User: The target is the sterol carrier protein from Thermoproteus: MPSNSSAFRPTQDWLAEVCRSISAEKAPPELSIVATEVPWEPSGHITLYFRFENGRCIEAKLLQGKIISRYTLSARYEDLLRIMEGRLSPFAAVPLGKLKIEKGTLGELADYMPLALEIVEAARDSAKNFS

The starting antibody Fv, numbered sequentially along each chain: VH: EVQLVESGGGLVQPGGSLRLSCAASGFIFGQYEIHWVRQSPGKGLEWVARIIVMINRKRYADSVKGRFTISADTSKNTAYLQMNSLRAEDTAIYYCSRTAFEIVITIAYWGQGTLVTVSS VL: DIQMTQSPILLSASVGDRVTITCRASQDIGYELAWYQQRTNGSPRLLIYSANNLASGVPSRFSGSRSGTDFTLTISSLQPEDEADYYCQQYYYYPYTFGAGTKVEIK

Computed backbone of the complex, before any changes:
Amino acid sequence: MPSNSSAFRPTQDWLAEVCRSISAEKAPPELSIVATEVPWEPSGHITLYFRFENGRCIEAKLLQGKIISRYTLSARYEDLLRIMEGRLSPFAAVPLGKLKIEKGTLGELADYMPLALEIVEAARDSAKNFS
Amino acid sequence: EVQLVESGGGLVQPGGSLRLSCAASGFIFGQYEIHWVRQSPGKGLEWVARIIVMINRKRYADSVKGRFTISADTSKNTAYLQMNSLRAEDTAIYYCSRTAFEIVITIAYWGQGTLVTVSS
Amino acid sequence: DIQMTQSPILLSASVGDRVTITCRASQDIGYELAWYQQRTNGSPRLLIYSANNLASGVPSRFSGSRSGTDFTLTISSLQPEDEADYYCQQYYYYPYTFGAGTKVEIK
Repeated sequence: MPSNSSAFRPTQDWLAEVCRSISAEKAPPELSIVATEVPWEPSGHITLYFRFENGRCIEAKLLQGKIISRYTLSARYEDLLRIMEGRLSPFAAVPLGKLKIEKGTLGELADYMPLALEIVEAARDSAKNFS
Repeated sequence: EVQLVESGGGLVQPGGSLRLSCAASGFIFGQYEIHWVRQSPGKGLEWVARIIVMINRKRYADSVKGRFTISADTSKNTAYLQMNSLRAEDTAIYYCSRTAFEIVITIAYWGQGTLVTVSS
Repeated sequence: DIQMTQSPILLSASVGDRVTITCRASQDIGYELAWYQQRTNGSPRLLIYSANNLASGVPSRFSGSRSGTDFTLTISSLQPEDEADYYCQQYYYYPYTFGAGTKVEIK
């Protein structure tokens, strides 16, 4: 059944490639994206953690569990995969309740929408290399 | 109502240039991707280029790389396709298109098209 | 590039018939396939996205399915307004590519 098993799974190598590819005019110093209901993770949570300097990603880590930073978003694992593969728009995900703001305000995060699009573009391209 | 209106097509000699425009209305222009797709009797539908408007990220088909440039002007809600070094095989109806709201990579809306004819 | 092979090229059927059009991808593309309808002198119109999701405003007689790299568009009961060309398109990776099309004619 390999043709139906195109289930992409985030890895540290994938995330490192994403980090190397993103650059934005505005970025927060840190960003956490928490995935919930992760079927292969005992805690049910993983976190995509990013650090930025001068609009460039300088570090990205795939962390076990729910790791909260100054700006934290969360999504069910299935929905996060849809976002990272380009199948669910970040613009649609928040009003649809598919991407929640755990820490930060909508006004603050609206300024980072270009960064969100850079992350998704890089993640989608990188996912094709690792699936 | 989402509207995409292409213009700028016409007859041009090989080696010439044209600039196509895609005037957009009925949606927040910066939140979407704009694609150019062309259609000809010989090659059918062929994807040409896309731009992620908000971040100015561009991609091109190999057949047009180096000759075509996609761009967008958010102050005018308009996307452009600058076509240089035109060849006979570039003859086609050129459609401007926009991605769906929820599924950003799926092309959902198409304009009426503008005809480009490259002939001596 | 990912090739999309579409069949049949021409399909002639009567109003009320069940119509099936197929499209095969040259590699695994998951569910990242769309179907478009193009009537004579018209622009393409999105019918199906993600292989099996009906686009907004599209009649429920249209449906899509996937089996591996084989994709199917079905019209459960052909109507006169369904006379058109139909195209599949993959959006798994660049360049996006289209099938060559299927013309559906009403007998």

Model: All effects described here are computed from predicted structures of the binding interface, not measured.

User: With VH V104P and VL Y92E, would you call the result a stronger or weaker binder?

Model: Much stronger, by prediction, so this becomes the working design. VH Val104 lay against the target's Gly86 and Ser89; proline also covers Arg87 and Leu88, and its rigid ring may steady CDR-H3. VL Glu92 keeps the backbone hydrogen bond to target Lys128, adding a salt bridge there and a hydrogen bond to Asn4. Either mutation could drive the gain.

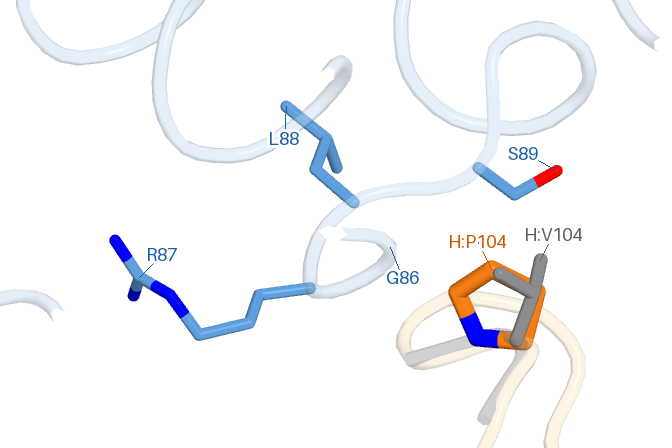
VH V104P beside target Gly86 to Ser89, with the old side chain gray, the new one orange and target residues blue. These views use one predicted model apiece and draw its polar contacts as dashes; the description keeps to bonds found in a majority of the models.

User: Is VH I105P with VL Y31R/S50K/N52G neutral for binding?

Model: No, it is predicted to be very detrimental. VH Pro105 keeps isoleucine's contact with target Gly86 but no longer reaches Arg124, and its neighbors lose Arg87. The three VL positions give up their contacts, mostly faint, with target Met1. The shortened reach at VH 105 is one plausible cause.

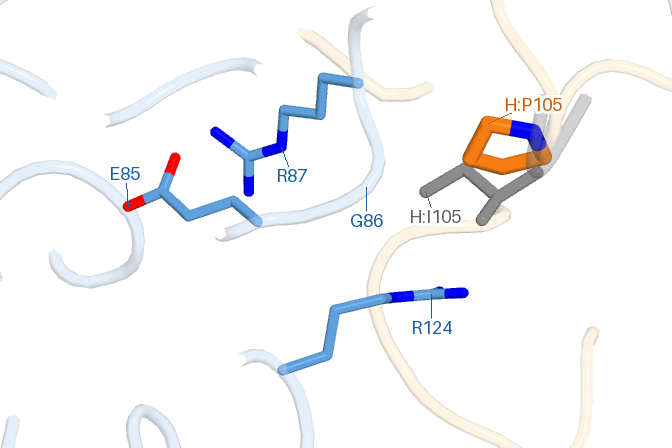
VH I105P near target Gly86, Arg87 and Arg124.

User: Assume VH Q31V/F101I and VL E92S are introduced. Is binding predicted to drop?

Model: Yes, sharply. VH Val31 still meets target Phe91, but VH Ile101 loses the phenylalanine's packing against Phe91 and Ala92. Next door, VH Glu102 loses its backbone hydrogen bond to target Ser89. VL Ser92 hydrogen-bonds to target Lys128 but cannot form a salt bridge.

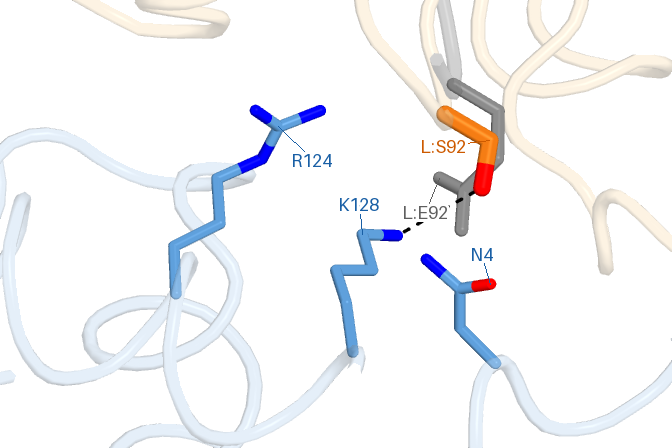
VL E92S with target Asn4, Arg124 and Lys128.

User: I'm worried VH F101V with VL Y31S might wreck binding. Should I be?

Model: Yes, predicted binding worsens greatly. VH Val101 only grazes target Ser89, leaving Phe91 and Ala92, while VL Ser31 loses target Met1. A small branched side chain seems unable to replace the ring at VH 101, though the VL mutation may contribute.

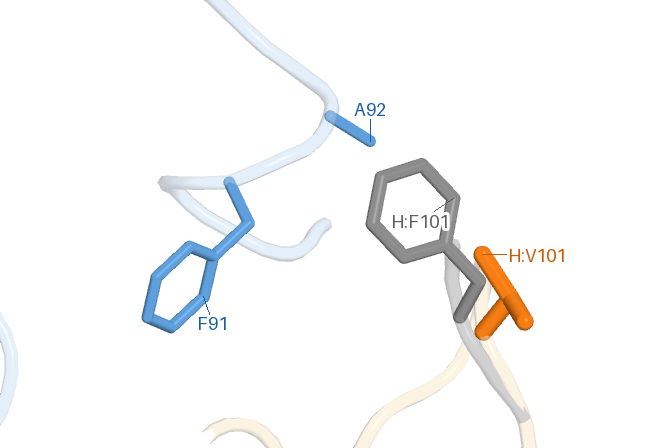
VH F101V opposite target Phe91 and Ala92.

User: Suppose someone swaps in VH M54L/R57K/A100S/P104T. Is that an upgrade?

Model: No, a predicted downgrade. VH Leu54 stays on the target's hydrophobic patch, apart from Met113, and VH Lys57 preserves the salt bridge to Glu118. VH 100 makes no lasting contact either way. VH Thr104 hydrogen-bonds to the target loop's backbone but gives up proline's packing on Arg87, Leu88 and Ser89, perhaps a poor trade.

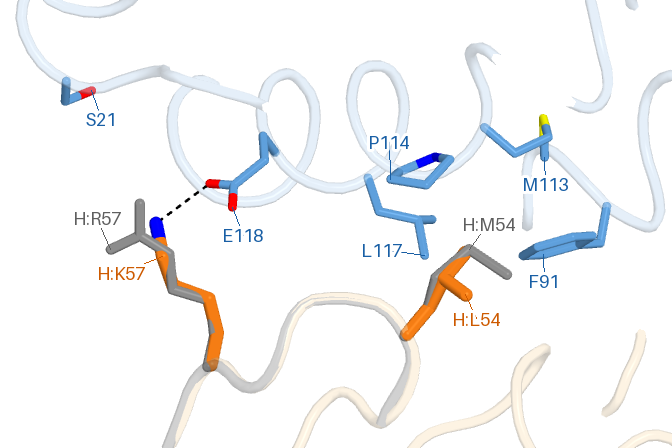
VH M54L/R57K with target Phe91, Met113, Pro114, Leu117 and Glu118.

User: True or false: VH R57K/R59N/F101E/I105Y would cost some binding.

Model: True, binding is predicted to fall, and the pose shifts. Uncharged VH Asn59 loses arginine's salt bridges to target Glu121 and Asp125, and VH Glu101 leaves hydrophobic Phe91. VH Lys57 switches from target Glu118 to Glu121, which VH Tyr105 also hydrogen-bonds, apparently without making up the loss. VH Glu33 ends up near that same glutamate, a likely repulsion.

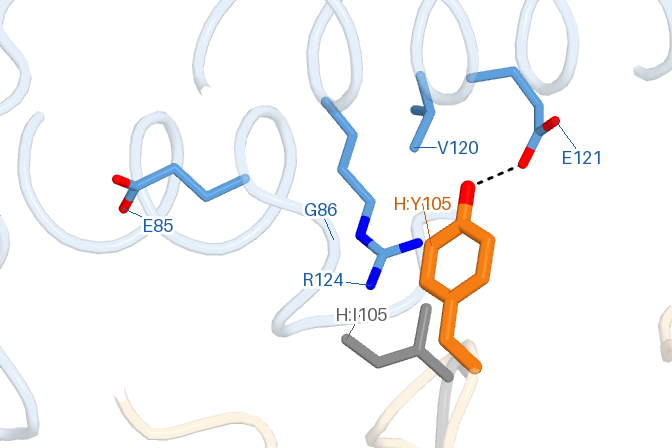
VH I105Y among target Gly86, Glu121 and Arg124.

User: Would VH M54L/R57K with VL E92D make a stronger or weaker binder?

Model: Neither; the prediction is comparable, and the working design stays. VH Leu54 matches methionine's contacts with target Phe91, Met113, Pro114 and Leu117. VH Lys57 and VL Asp92 keep their salt bridges to target Glu118 and Lys128, respectively. This suggests that the fifth step's loss came from VH P104T or A100S.

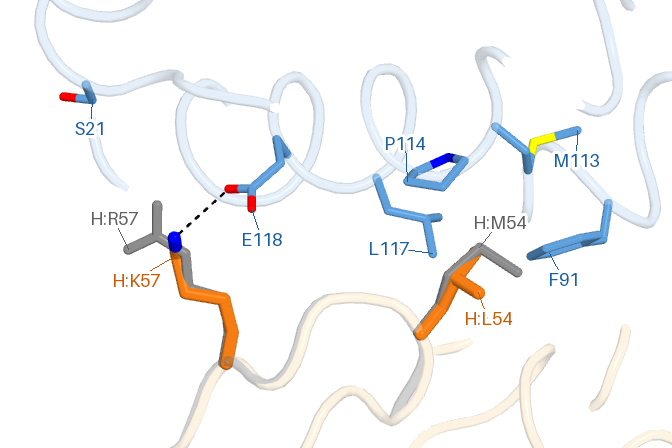
VH M54L/R57K facing target Phe91, Met113, Leu117 and Glu118.

User: Is VH M54L/N56S/T106I a neutral change?

Model: No, it is predicted to be beneficial, and it becomes the working design. VH Leu54 covers the same hydrophobic patch as methionine, while VH 56 and 106 have no stable target contact before or after. VH Pro104 even loses target Arg87, so the contacts do not explain the gain.

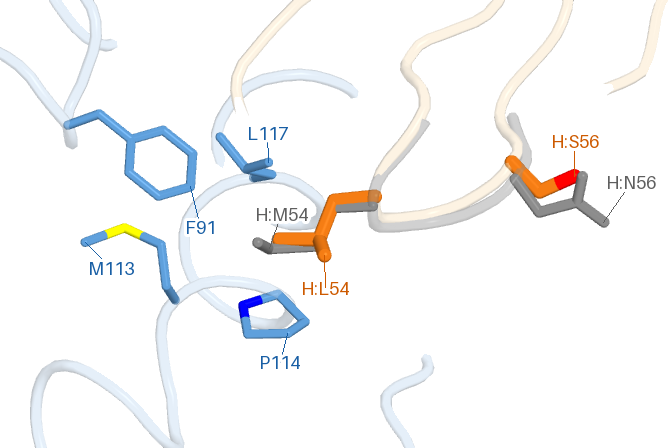
VH M54L/N56S near target Phe91, Met113, Pro114 and Leu117.

User: If VH Q31F/P104V and VL E92Y go in, is binding predicted to drop?

Model: Yes, steeply. VH Phe31 adds target Met113, but VH Leu54 loses Phe91. VH Val104 gains a backbone hydrogen bond to target Gly86 while losing Leu88, and VL Tyr92 trades contact with Asn4 for a backbone bond to Lys128. Both are the starting residues, so undoing the first step probably explains much of the loss.

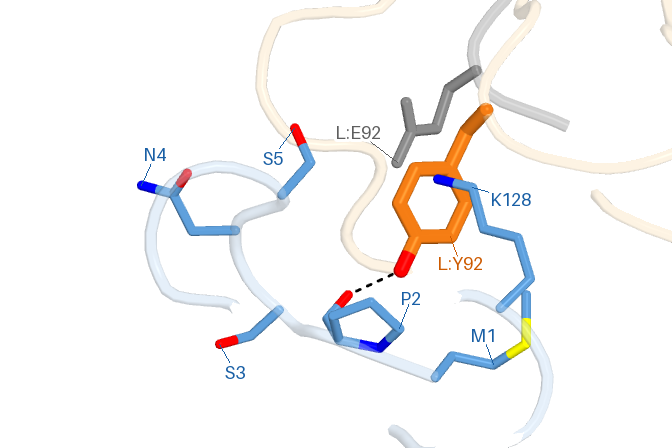
VL E92Y near target Asn4 and Lys128.

User: Should I worry that VL E92P/Y94Q might wreck binding?

Model: No, predicted binding is about unchanged, and the working design stands. VL Pro92 only brushes target Asn4, which the glutamate rested against, and VL Gln94 drops tyrosine's hydrogen bond to Arg124. New contacts from VH Ile105 to target Gly86 and Arg87 may compensate. An acid at VL 92 appears dispensable.

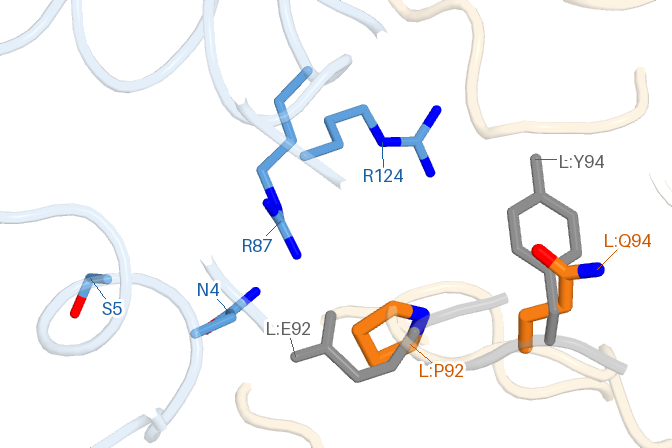
VL E92P/Y94Q with target Asn4, Arg87 and Arg124.

User: Would swapping in VH I55D/R59Q and VL D28Q/Y93I be an upgrade?

Model: No, a large predicted downgrade, with no reliable pose from which to read new contacts. VH Ile55 sat against target Pro114, Leu117 and Glu118, where aspartate would put a negative charge beside hydrophobic residues and another acid. VH Gln59 removes the charge that paired with target Glu121 and Asp125. The two VL positions had little or no contact, making the VH mutations likelier causes.

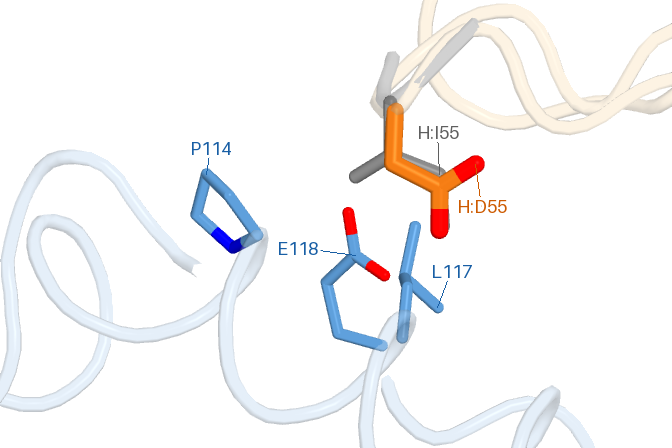
VH I55D, laid onto the earlier design's pose, beside target Pro114, Leu117 and Glu118.

User: True or false: VH E33Q/R57K/I105L with VL E92H would cost binding.

Model: False; it is predicted to gain, giving a new working design. VL His92 exchanges contact with target Asn4 for hydrogen bonds to Lys128 and, through the backbone, Arg124. VH Leu105 keeps target Gly86 and Arg124, and VH Lys57 keeps Glu118 while also touching Glu121. VH Gln33 makes no lasting contact, but may help by removing a negative charge near the target's acidic helix. Their separate shares are unknown.

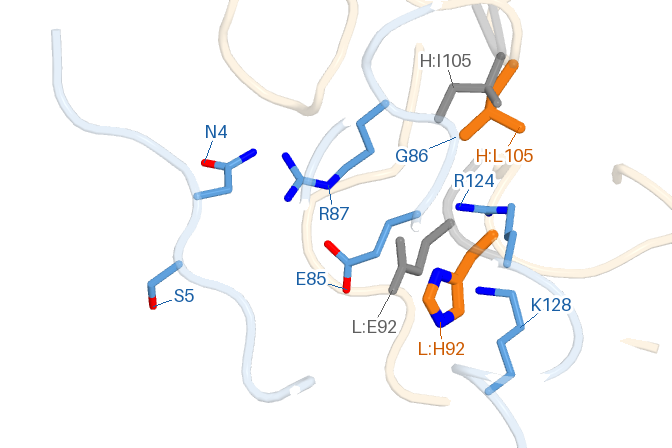
VL E92H and VH I105L with target Asn4, Gly86, Arg124 and Lys128.

User: Is the binder stronger or weaker with VH R50L/R59Y and VL S50Y/N53V?

Model: Far weaker, as modelled. VH Arg50 formed a salt bridge with target Glu121, and VH Arg59 with both Glu121 and Asp125. Leucine and tyrosine supply none of these, probably the main cost. VL Tyr50 picks up target Arg87, while VL Val53 loses only a faint touch on Met1.

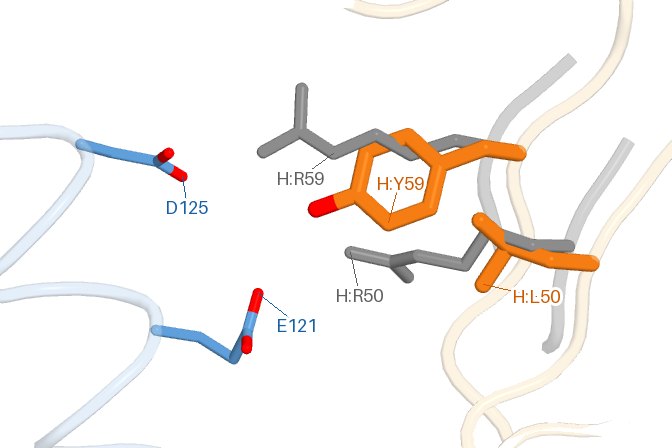
VH R50L/R59Y opposite target Glu121 and Asp125.

User: Is VH R59N with VL Y31K/Y91W/Y93L neutral?

Model: No, it is predicted to be strongly detrimental. VH Asn59 loses both salt bridges, and VH Lys57 abandons target Glu118 to take them over. The three VL replacements lose the tyrosines' contacts with target Asn4, Arg124 and Lys128, respectively. Both chains give up contacts, so the cost may be shared.

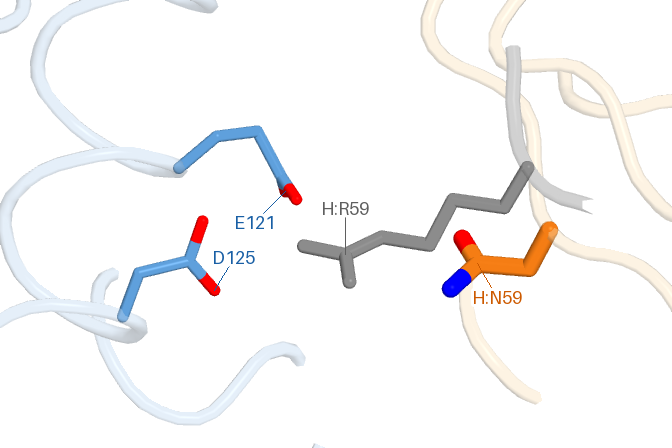
VH R59N with target Glu121 and Asp125.

User: Assume VH F101T/P104Y/L105K and VL H92M are introduced. Does predicted binding drop?

Model: Yes, by a wide margin. VH Thr101 loses target Phe91, and although VH Tyr104 reaches Phe91 and Leu117, that apparently cannot compensate. VH Lys105 bonds to the backbone of target Glu85 but leaves Arg124, whose charge it shares. VL Met92 touches target Asn4 in place of histidine's hydrogen bonds.

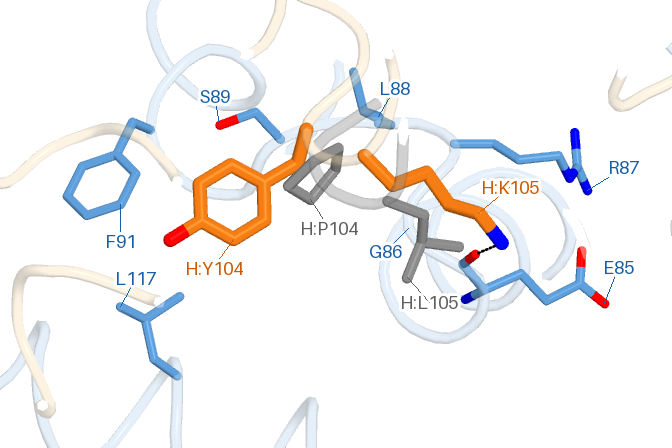
VH P104Y/L105K with target Glu85 to Ser89, Phe91 and Leu117.

User: Which design comes out best overall?

Model: The one from the twelfth step, carrying VH E33Q/M54L/N56S/R57K/V104P/I105L/T106I and VL Y92H. It has a confidently modelled interface and is predicted to bind far better than the start.

Its sequence is: VH: EVQLVESGGGLVQPGGSLRLSCAASGFIFGQYQIHWVRQSPGKGLEWVARIIVLISKKRYADSVKGRFTISADTSKNTAYLQMNSLRAEDTAIYYCSRTAFEIPLIIAYWGQGTLVTVSS VL: DIQMTQSPILLSASVGDRVTITCRASQDIGYELAWYQQRTNGSPRLLIYSANNLASGVPSRFSGSRSGTDFTLTISSLQPEDEADYYCQQYHYYPYTFGAGTKVEIK

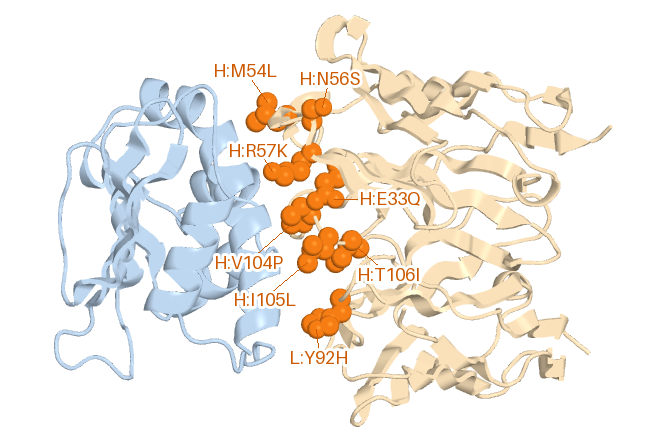
The final complex, with the target pale blue, the binder pale orange and side chains that differ from the start as orange spheres.

User: What does this target want from a binder?

Model: The predictions favor positive charge facing the target's Glu118, Glu121 and Asp125: arginine at VH 50 and 59, and lysine or arginine at VH 57. For the hydrophobic surface around target Phe91, Ala92, Met113, Pro114 and Leu117, they favor phenylalanine at VH 101, leucine or methionine at VH 54, and isoleucine at VH 55.

Along the target's Gly86 to Ser89 loop, they favor proline at VH 104, with leucine or isoleucine at VH 105 reaching Arg124. VL 92 accepts several residues; the best design uses histidine to hydrogen-bond with target Arg124 and Lys128, flanked by tyrosines.

Avoid removing the charge at VH 59, the ring at VH 101 or the proline at VH 104, or placing an acid at VH 55. Every variant that did so is predicted to bind worse, although each also carried other mutations.